Interviewer: What is the target?

Designer: A luciferase domain-containing protein from Haloferax, possibly just one domain of it.

Interviewer: Here are the sequences.

Target: MTAAIDRIVSRVLRWPGVETEPHRFGGTEFVVAGKEIGHVHDTGLVDLAITKRARDIIITDGLADAHHILPNSAWVSYRVRGERDITGAMRLLRLAYLWRLSALRRRGLDLDPTFDADRELRRLDLPAELDTLVRDTFGDALNRQAYA

Starting nanobody, numbered sequentially: QVQLQESGGGLVAAGGSLRLSCAASGNTSNISITGWYRQAPGKERELVASIDTLDGTYYADSVKGRFTISRDNAKNTVYLAMASLKPEDTAVYYCAAEELYESPDDEADLKYTMYWGQGTQVTVSS

The predicted pose of the binder on its target:
């Protein structure tokens, strides 16, 4: 349990622009440019948010569950019980990170100029409906280049 | 509103056991996590153990293997069973709970309120 959580935290921390802060009752919040993209509780529960449309598809595809307290929110919950759950947690956190990156790029902030959105989305290997939603809503912003 | 009432503290010899109780009252439907903090004289308050709504648990390294947190949902009560107590465990123990609610203006933002009990003294004599 602790080893899996530590691995998730260390991997997410390497992503450009990610900072960590303590979470209430033990855990780690992941913050990008002043906004939390998700957190992992020391109990093994990972919570993250994207949009309510993405939440609905994520839940329907069986990738995560509705938030453990506020199921109507944009947040989803994913349980890490051991190392076999790391890949699923990382995939979801990466998606929340890409959503945050897209918002920053719309404002002209490019945290990772080497980022290739098509390569990233292929690597995520999302189920078809979620992949379509992500490409339709994130893709244009993720593919924009600064011309200055 | 949520109120938390601790009980079960007291004086115990080293190696002994105690069980703390935290009874919650009021509207507890949005409590996401409940736990125990402790504060020894002259020290900062520290998290001891917590339990989430899916029965995931966390323990500080100093208490692992000696303390057990559990929940009885029918009684809205969280317990901390403390065994093999040491003088270093002497502190005021506080029950704490987090209530979550949606931000009305940002679907990706949640707000929270922390509730605290009044504390119960645990003293472990050497």
């Amino acid at each position: 349990m602790t080893a899996a959580i530590d691995r998730i935290v260390s991997r997410v921390l390497r992503w450009p622009g990610v900072e960590t802060e303590p979470h209430r009752f033990g855990g780690t919040e992941f913050v990008v440019a002043g906004k939390e993209i998700g957190h992992v509780h020391d109990t093994g529960l990972v919570d993250l948010a994207i949009t309510k449309r993405a939440r609905d598809i994520i839940i329907t595809d069986g990738l995560a569950d509705a938030h453990h307290i506020l199921p109507n929110s944009a947040w989803v919950s994913y349980r890490v019980r051991g190392e076999r759950d790391i890949t699923g947690a990382m995939r979801l956190l990466r998606l929340a990170y890409l959503w945050r990156l897209s918002a920053l790029r719309r404002r002209g902030l490019d945290l990772d100029p080497t980022f290739d959105a098509d390569r990233e989305l292929r690597r995520l290997d999302l189920p078809a409906e979620l992949d379509t939603l992500v490409r339709d809503t994130f893709g244009d912003a993720l593919n924009r280049q600064a011309y200055a | 509103q949520v109120q938390l009432q601790e009980s079960g503290g007291g004086l115990v010899a080293a190696g002994g056991s105690l069980r703390l109780s935290c009874a919650a009252s009021g509207n507890t439907s949005n409590i996401s996590i409940t736990g125990w903090y402790r504060q020894a004289p002259g020290k900062e308050r520290e998290l001891v153990a917590s339990i989430d709504t899916l029965d995931g648990t966390y323990y500080a390294d100093s208490v692992k293997g000696r303390f057990t947190i559990s929940r009885d949902n029918a009684k809205n009560t969280v317990y901390l069973a403390m065994a093999s107590l040491k003088p270093e465990d002497t502190a005021v123990y506080y029950c704490a709970a987090e209530e979550l609610y949606e931000s009305p203006d940002d679907e990706a933002d949640l707000k929270y309120t922390m509730y605290w009990g009044q504390g119960t003294q645990v003293t472990v004599s050497s």

Where does the binder sit?

Designer: Across target strands bearing Arg24, Trp75 and Arg79, and loops bearing Phe25, Thr43 and Ile69. All structures and binding effects here are computed estimates that experiments would have to confirm.

Interviewer: Round one is G35L+D109Y. True or false: it binds about as well as the starting design?

Designer: False; predicted binding is far worse. Gly35 in CDR1 only grazes target Phe25, as Asp109 in CDR3 does target Trp75. The variant has no reliable pose, so crowding by either larger side chain is only a guess.

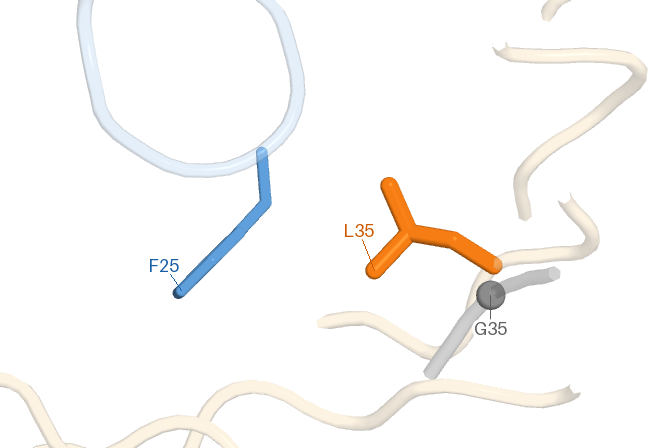
G35L near target Phe25, with old side chains gray, new ones orange and target residues blue. The close-ups each come from a single predicted structure, whose polar contacts are dashed; the text counts only contacts that most of the models share.

Interviewer: Is G35F+Y101V an upgrade or a downgrade?

Designer: A predicted downgrade, again without a dependable pose. The binder's Tyr101, in CDR3, hardly meets target Leu70. Position 35 may lack room for a ring, but neither edit is isolated.

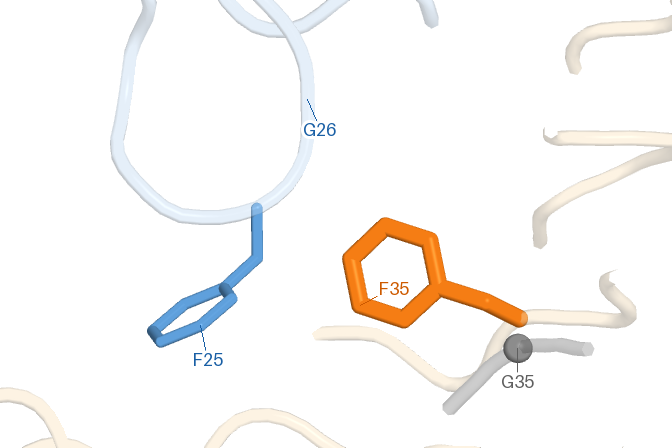
G35F near target Phe25 and Gly26.

Interviewer: Is L100F+Y112F a poorer binder?

Designer: Yes, far poorer in the prediction. In CDR3, Leu100 rests on target Ile69 and Tyr112 on target Arg24. The edits add a ring and remove a hydroxyl, but the pose is too uncertain to show which matters.

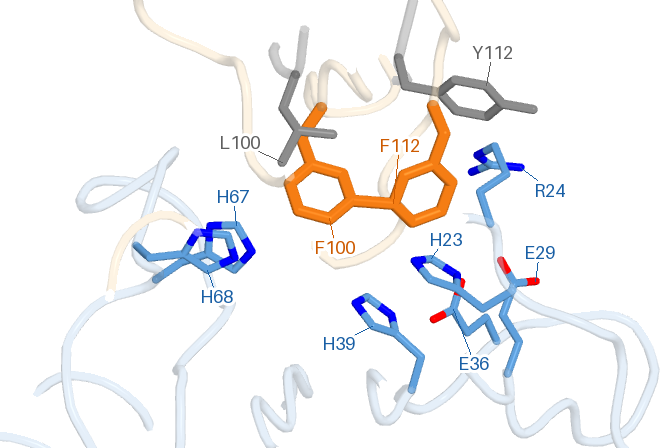
L100F+Y112F near target Arg24, Glu36, His39 and His67.

Interviewer: S32N+A108T binds about as well as the working design. True or false?

Designer: True, as modelled. Asn32 in CDR1 keeps serine's contact with target Ile69 and hydrogen-bonds to target His68, while the binder's Thr53 loses its own bond there. Thr108 in CDR3 keeps the backbone bond to target Trp75, adding a hydrogen bond to target Lys35. The changes may cancel, and neither edit is kept.

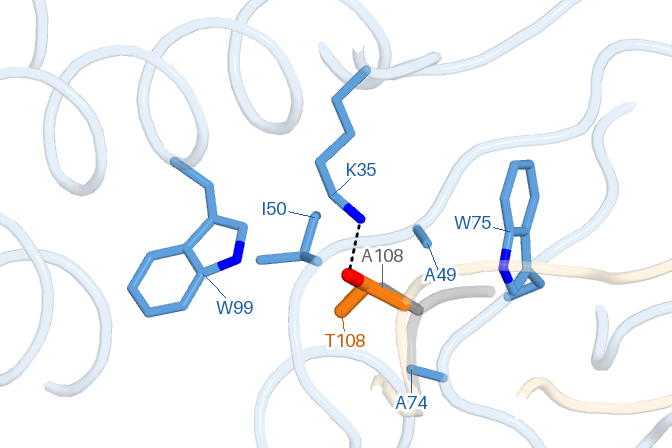
A108T near target Lys35, Ala49 and Trp75.

Interviewer: L100Y+A108K: upgrade or downgrade?

Designer: A computed downgrade. Tyr100 leaves target Ile69 and hydrogen-bonds to the target's His23, Arg24 and His39. Lys108 reaches target Ile50, while the binder's Glu102 loses its bond to the backbone of target Ser73. The new polar contacts may not repay the lost hydrophobic packing.

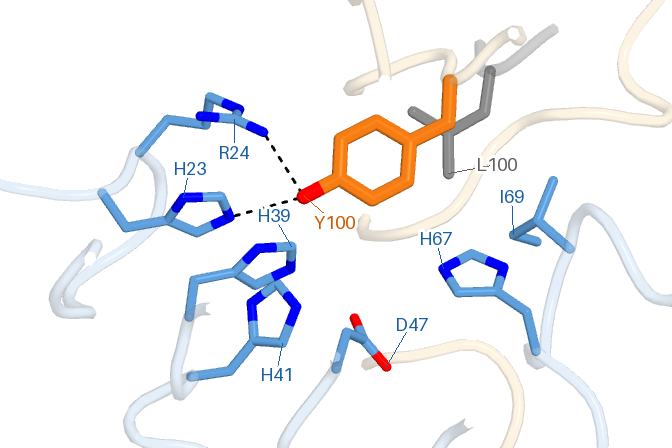
L100Y near target His23, Arg24, His39 and Ile69.

Interviewer: Does G35I+D52E bind more poorly?

Designer: Yes, it is predicted to, with no settled pose. Asp52 in CDR2 hydrogen-bonds to target Thr43 and forms a salt bridge with target Arg79. Glutamate keeps the charge but may overreach, or isoleucine may crowd target Phe25.

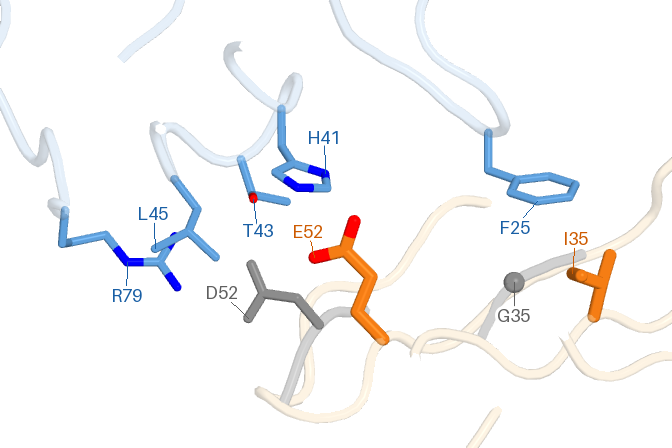
G35I+D52E near target Phe25, Thr43 and Arg79.

Interviewer: T53Q+T57Q, both in CDR2, binds about equally. True or false?

Designer: True, by prediction. Gln53 stays against target Ile69 but loses threonine's hydrogen bond to target His68, while the binder's Leu54 gains packing on target Leu45. Position 57 remains peripheral. That bond may be dispensable, and the working design stands.

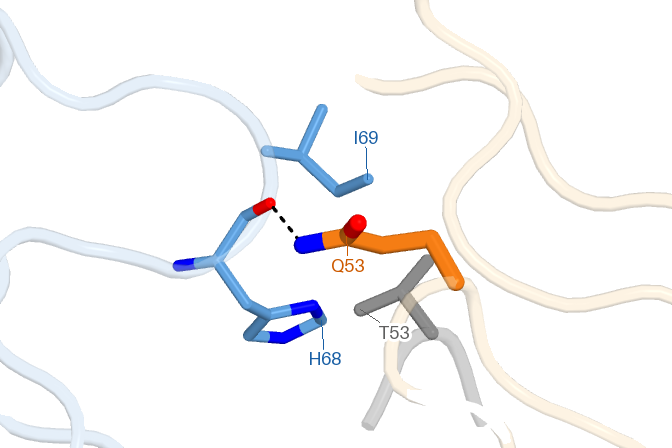
T53Q near target His68 and Ile69.

Interviewer: Is S32F+L54W a step up or down?

Designer: Down, in the model. The binder's Ser32 lies against target Ile69 and its Leu54 against target His68. Large rings may not fit beside this loop, though no trustworthy pose confirms it.

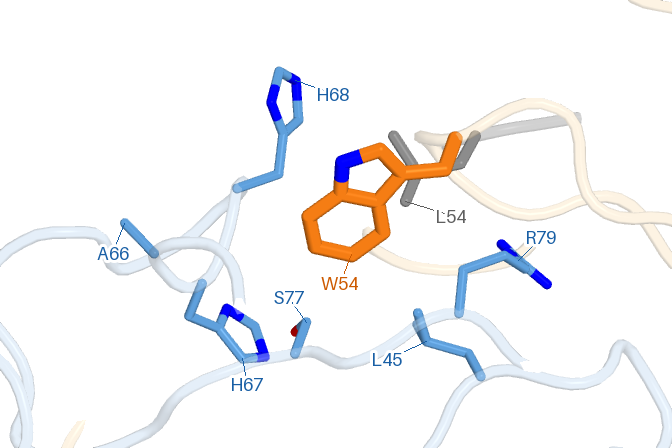
L54W near target Leu45, His68 and Arg79.

Interviewer: Is D52N+Y112L a poorer binder?

Designer: Yes, far poorer as computed, and the pose is uncertain. Asparagine lacks the charge that pairs with target Arg79, and leucine lacks the flat ring that lies on target Arg24. Either loss could be responsible.

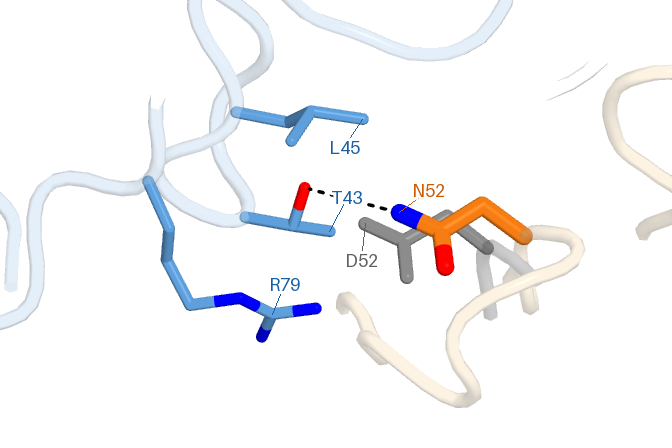
D52N near target Thr43, Leu45 and Arg79.

Interviewer: N30R+L100F matches the working design. True or false?

Designer: False; it is expected to bind worse. Arg30 in CDR1 touches target Ile69 as asparagine does, but Phe100 leaves Ile69 for the target's His39 and His67. Other CDR3 contacts come and go. Tyrosine at 100 makes a similar departure, suggesting that leucine fits better than a ring.

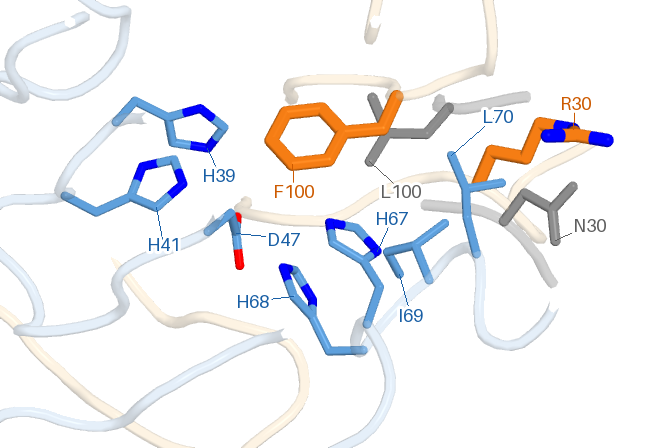
N30R+L100F near target His39, His67 and Ile69.

Interviewer: S50E+T57N: upgrade or downgrade?

Designer: A predicted downgrade. Ser50 in CDR2 hydrogen-bonds to the backbone of target Phe25. Glutamate loses that bond and brings negative charge near target Asp42, and the binder's framework Tyr37 also loses its bond to Phe25. Asn57 scarcely touches the target, so I suspect the glutamate.

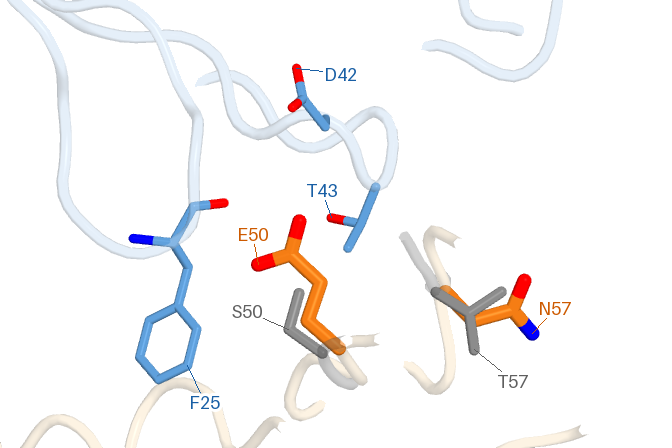
S50E+T57N near target Phe25, Asp42 and Thr43.

Interviewer: Does Y58K+Y112E bind more poorly?

Designer: Yes, far more poorly by prediction, with no credible pose. Tyr58 in CDR2 lies on target Asp42, and Tyr112 on target Arg24. Opposite charges look attractive on paper, but may not replace the packing of those rings.

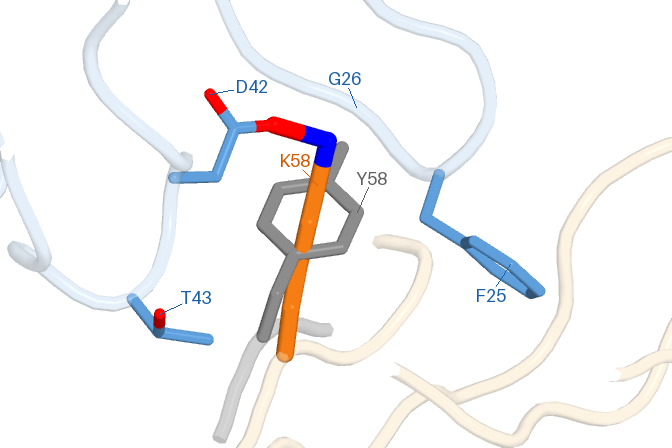
Y58K near target Phe25, Asp42 and Thr43.

Interviewer: G56Y+Y58H binds about equally. True or false?

Designer: False; it is predicted to bind better and becomes the working design. Gly56 in CDR2 offers almost no contact, whereas tyrosine covers the target's Thr43 and Arg79 and hydrogen-bonds to its Arg81. His58 still packs on target Asp42. The binder's Thr53 and Glu102 lose hydrogen bonds, so the added surface plausibly outweighs them, though the edits are not separated.

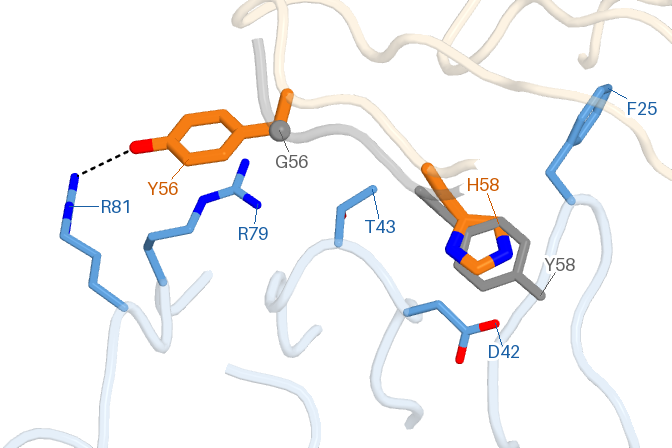
G56Y+Y58H near target Asp42, Thr43, Arg79 and Arg81.

Interviewer: Is T53I+A108G an upgrade or a downgrade?

Designer: A modelled downgrade. Ile53 still touches target Ile69, and Gly108 keeps the backbone bond to target Trp75. Salt bridges to target Lys35 shift from the binder's Asp106 to its Glu107 and Asp109. These contacts don't clearly explain the decline.

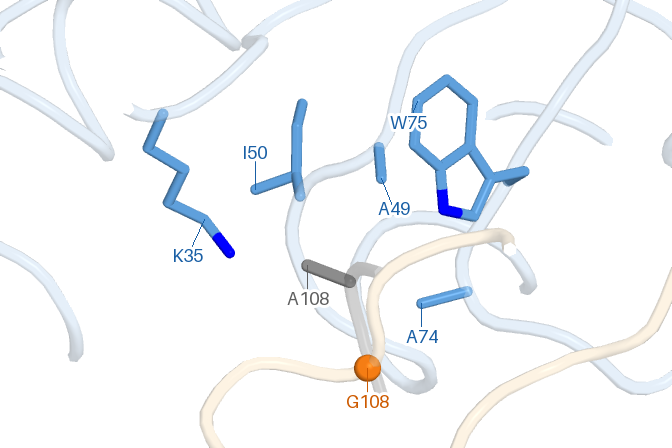
A108G near target Lys35, Ala49 and Trp75.

Interviewer: Is S32Y+E107D a poorer binder?

Designer: Yes, predicted to be far poorer, without a reliable pose. Glu107 in CDR3 hydrogen-bonds to the backbone of target Lys52 and rests on target Ala74, and aspartate may fall short. Tyrosine at 32 may also crowd target Ile69.

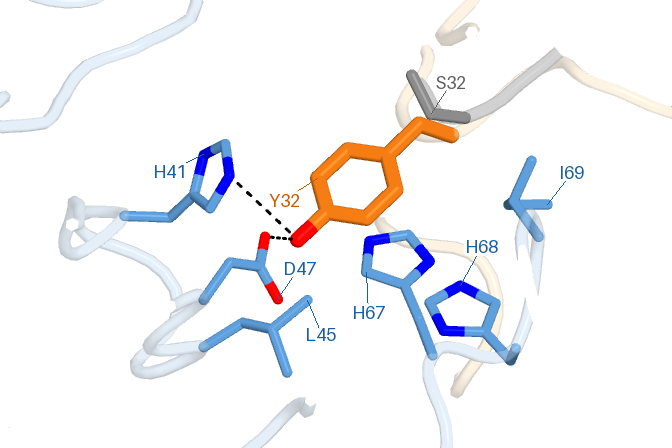
S32Y near target His67, His68 and Ile69.

Interviewer: L54G+E102G binds about equally. True or false?

Designer: False; computed binding improves, and both edits carry forward. By now the binder's Leu54 only brushes target Arg79, as does glycine. Gly102 gives up glutamate's contact with target Ser73, and the binder's Asp106 loses its salt bridge. However, its Asp52 and His58 gain packing on target Thr43, so trimming may let CDR2 settle closer.

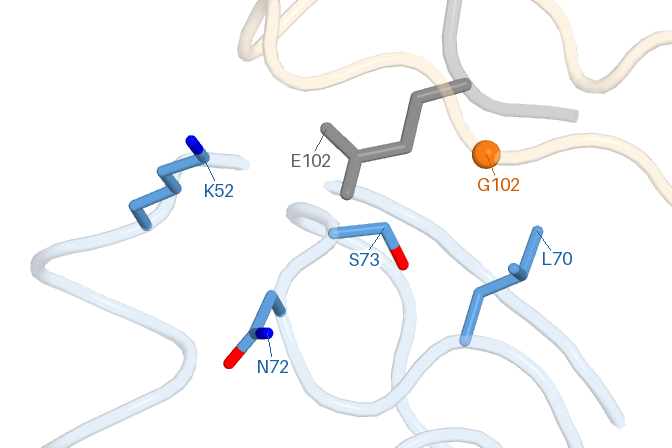
E102G near target Leu70 and Ser73.

Interviewer: P104S+D109T, both in CDR3: upgrade or downgrade?

Designer: A predicted upgrade, and it is kept. Ser104 loses proline's backbone bond to target Lys52, and Thr109 remains marginal, skimming target Trp75 rather than Lys35. The binder's Leu100 gains target Leu70 as its Leu110 lets go, and its Ser50 stops packing on target Phe25. The contacts leave the gain unexplained.

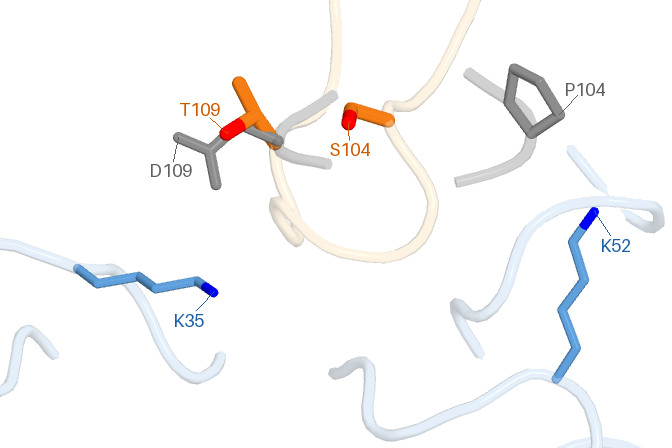
P104S+D109T near target Lys35 and Lys52.

Interviewer: Which design is best overall?

Designer: The one carrying L54G+G56Y+Y58H+E102G+P104S+D109T. It is predicted to bind far better than the start, with a confidently modelled interface.

Final sequence: QVQLQESGGGLVAAGGSLRLSCAASGNTSNISITGWYRQAPGKERELVASIDTGDYTHYADSVKGRFTISRDNAKNTVYLAMASLKPEDTAVYYCAAEELYGSSDDEATLKYTMYWGQGTQVTVSS

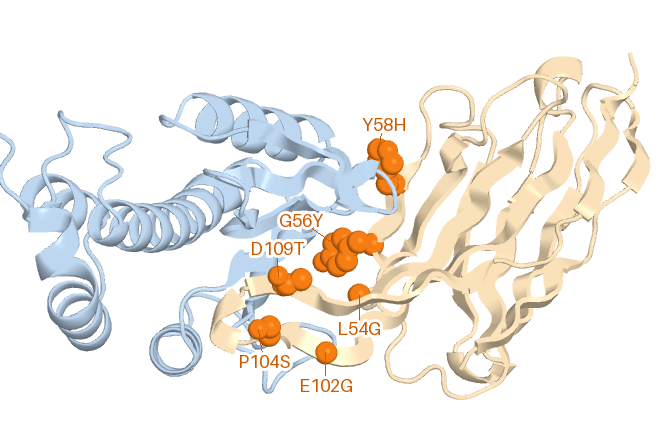
The final complex, with the target pale blue, the binder pale orange and changed side chains as orange spheres.

Interviewer: What does this target want from a binder?

Designer: The predictions favor surrounding target Phe25 with the binder's hydrophobic Ile33, Leu47, Ala96 and Met114, while its Tyr37 bonds to the target backbone. Target Arg24 and Arg79 each suit an acid plus an aromatic ring: the binder's Glu98 and Tyr112 for the first, Asp52 and Tyr56 for the second. The binder's His58 covers target Asp42 and Thr43, its Leu100 meets target Ile69 and Leu70, and its Leu110 meets target Trp75. Glycine appears welcome at binder positions 54 and 102.

The predictions lean against bulk at binder position 35, rings at 32 or 100, an acid at 50, and replacing Asp52 or Tyr112. Every edit comes paired with another, so these preferences are inferences.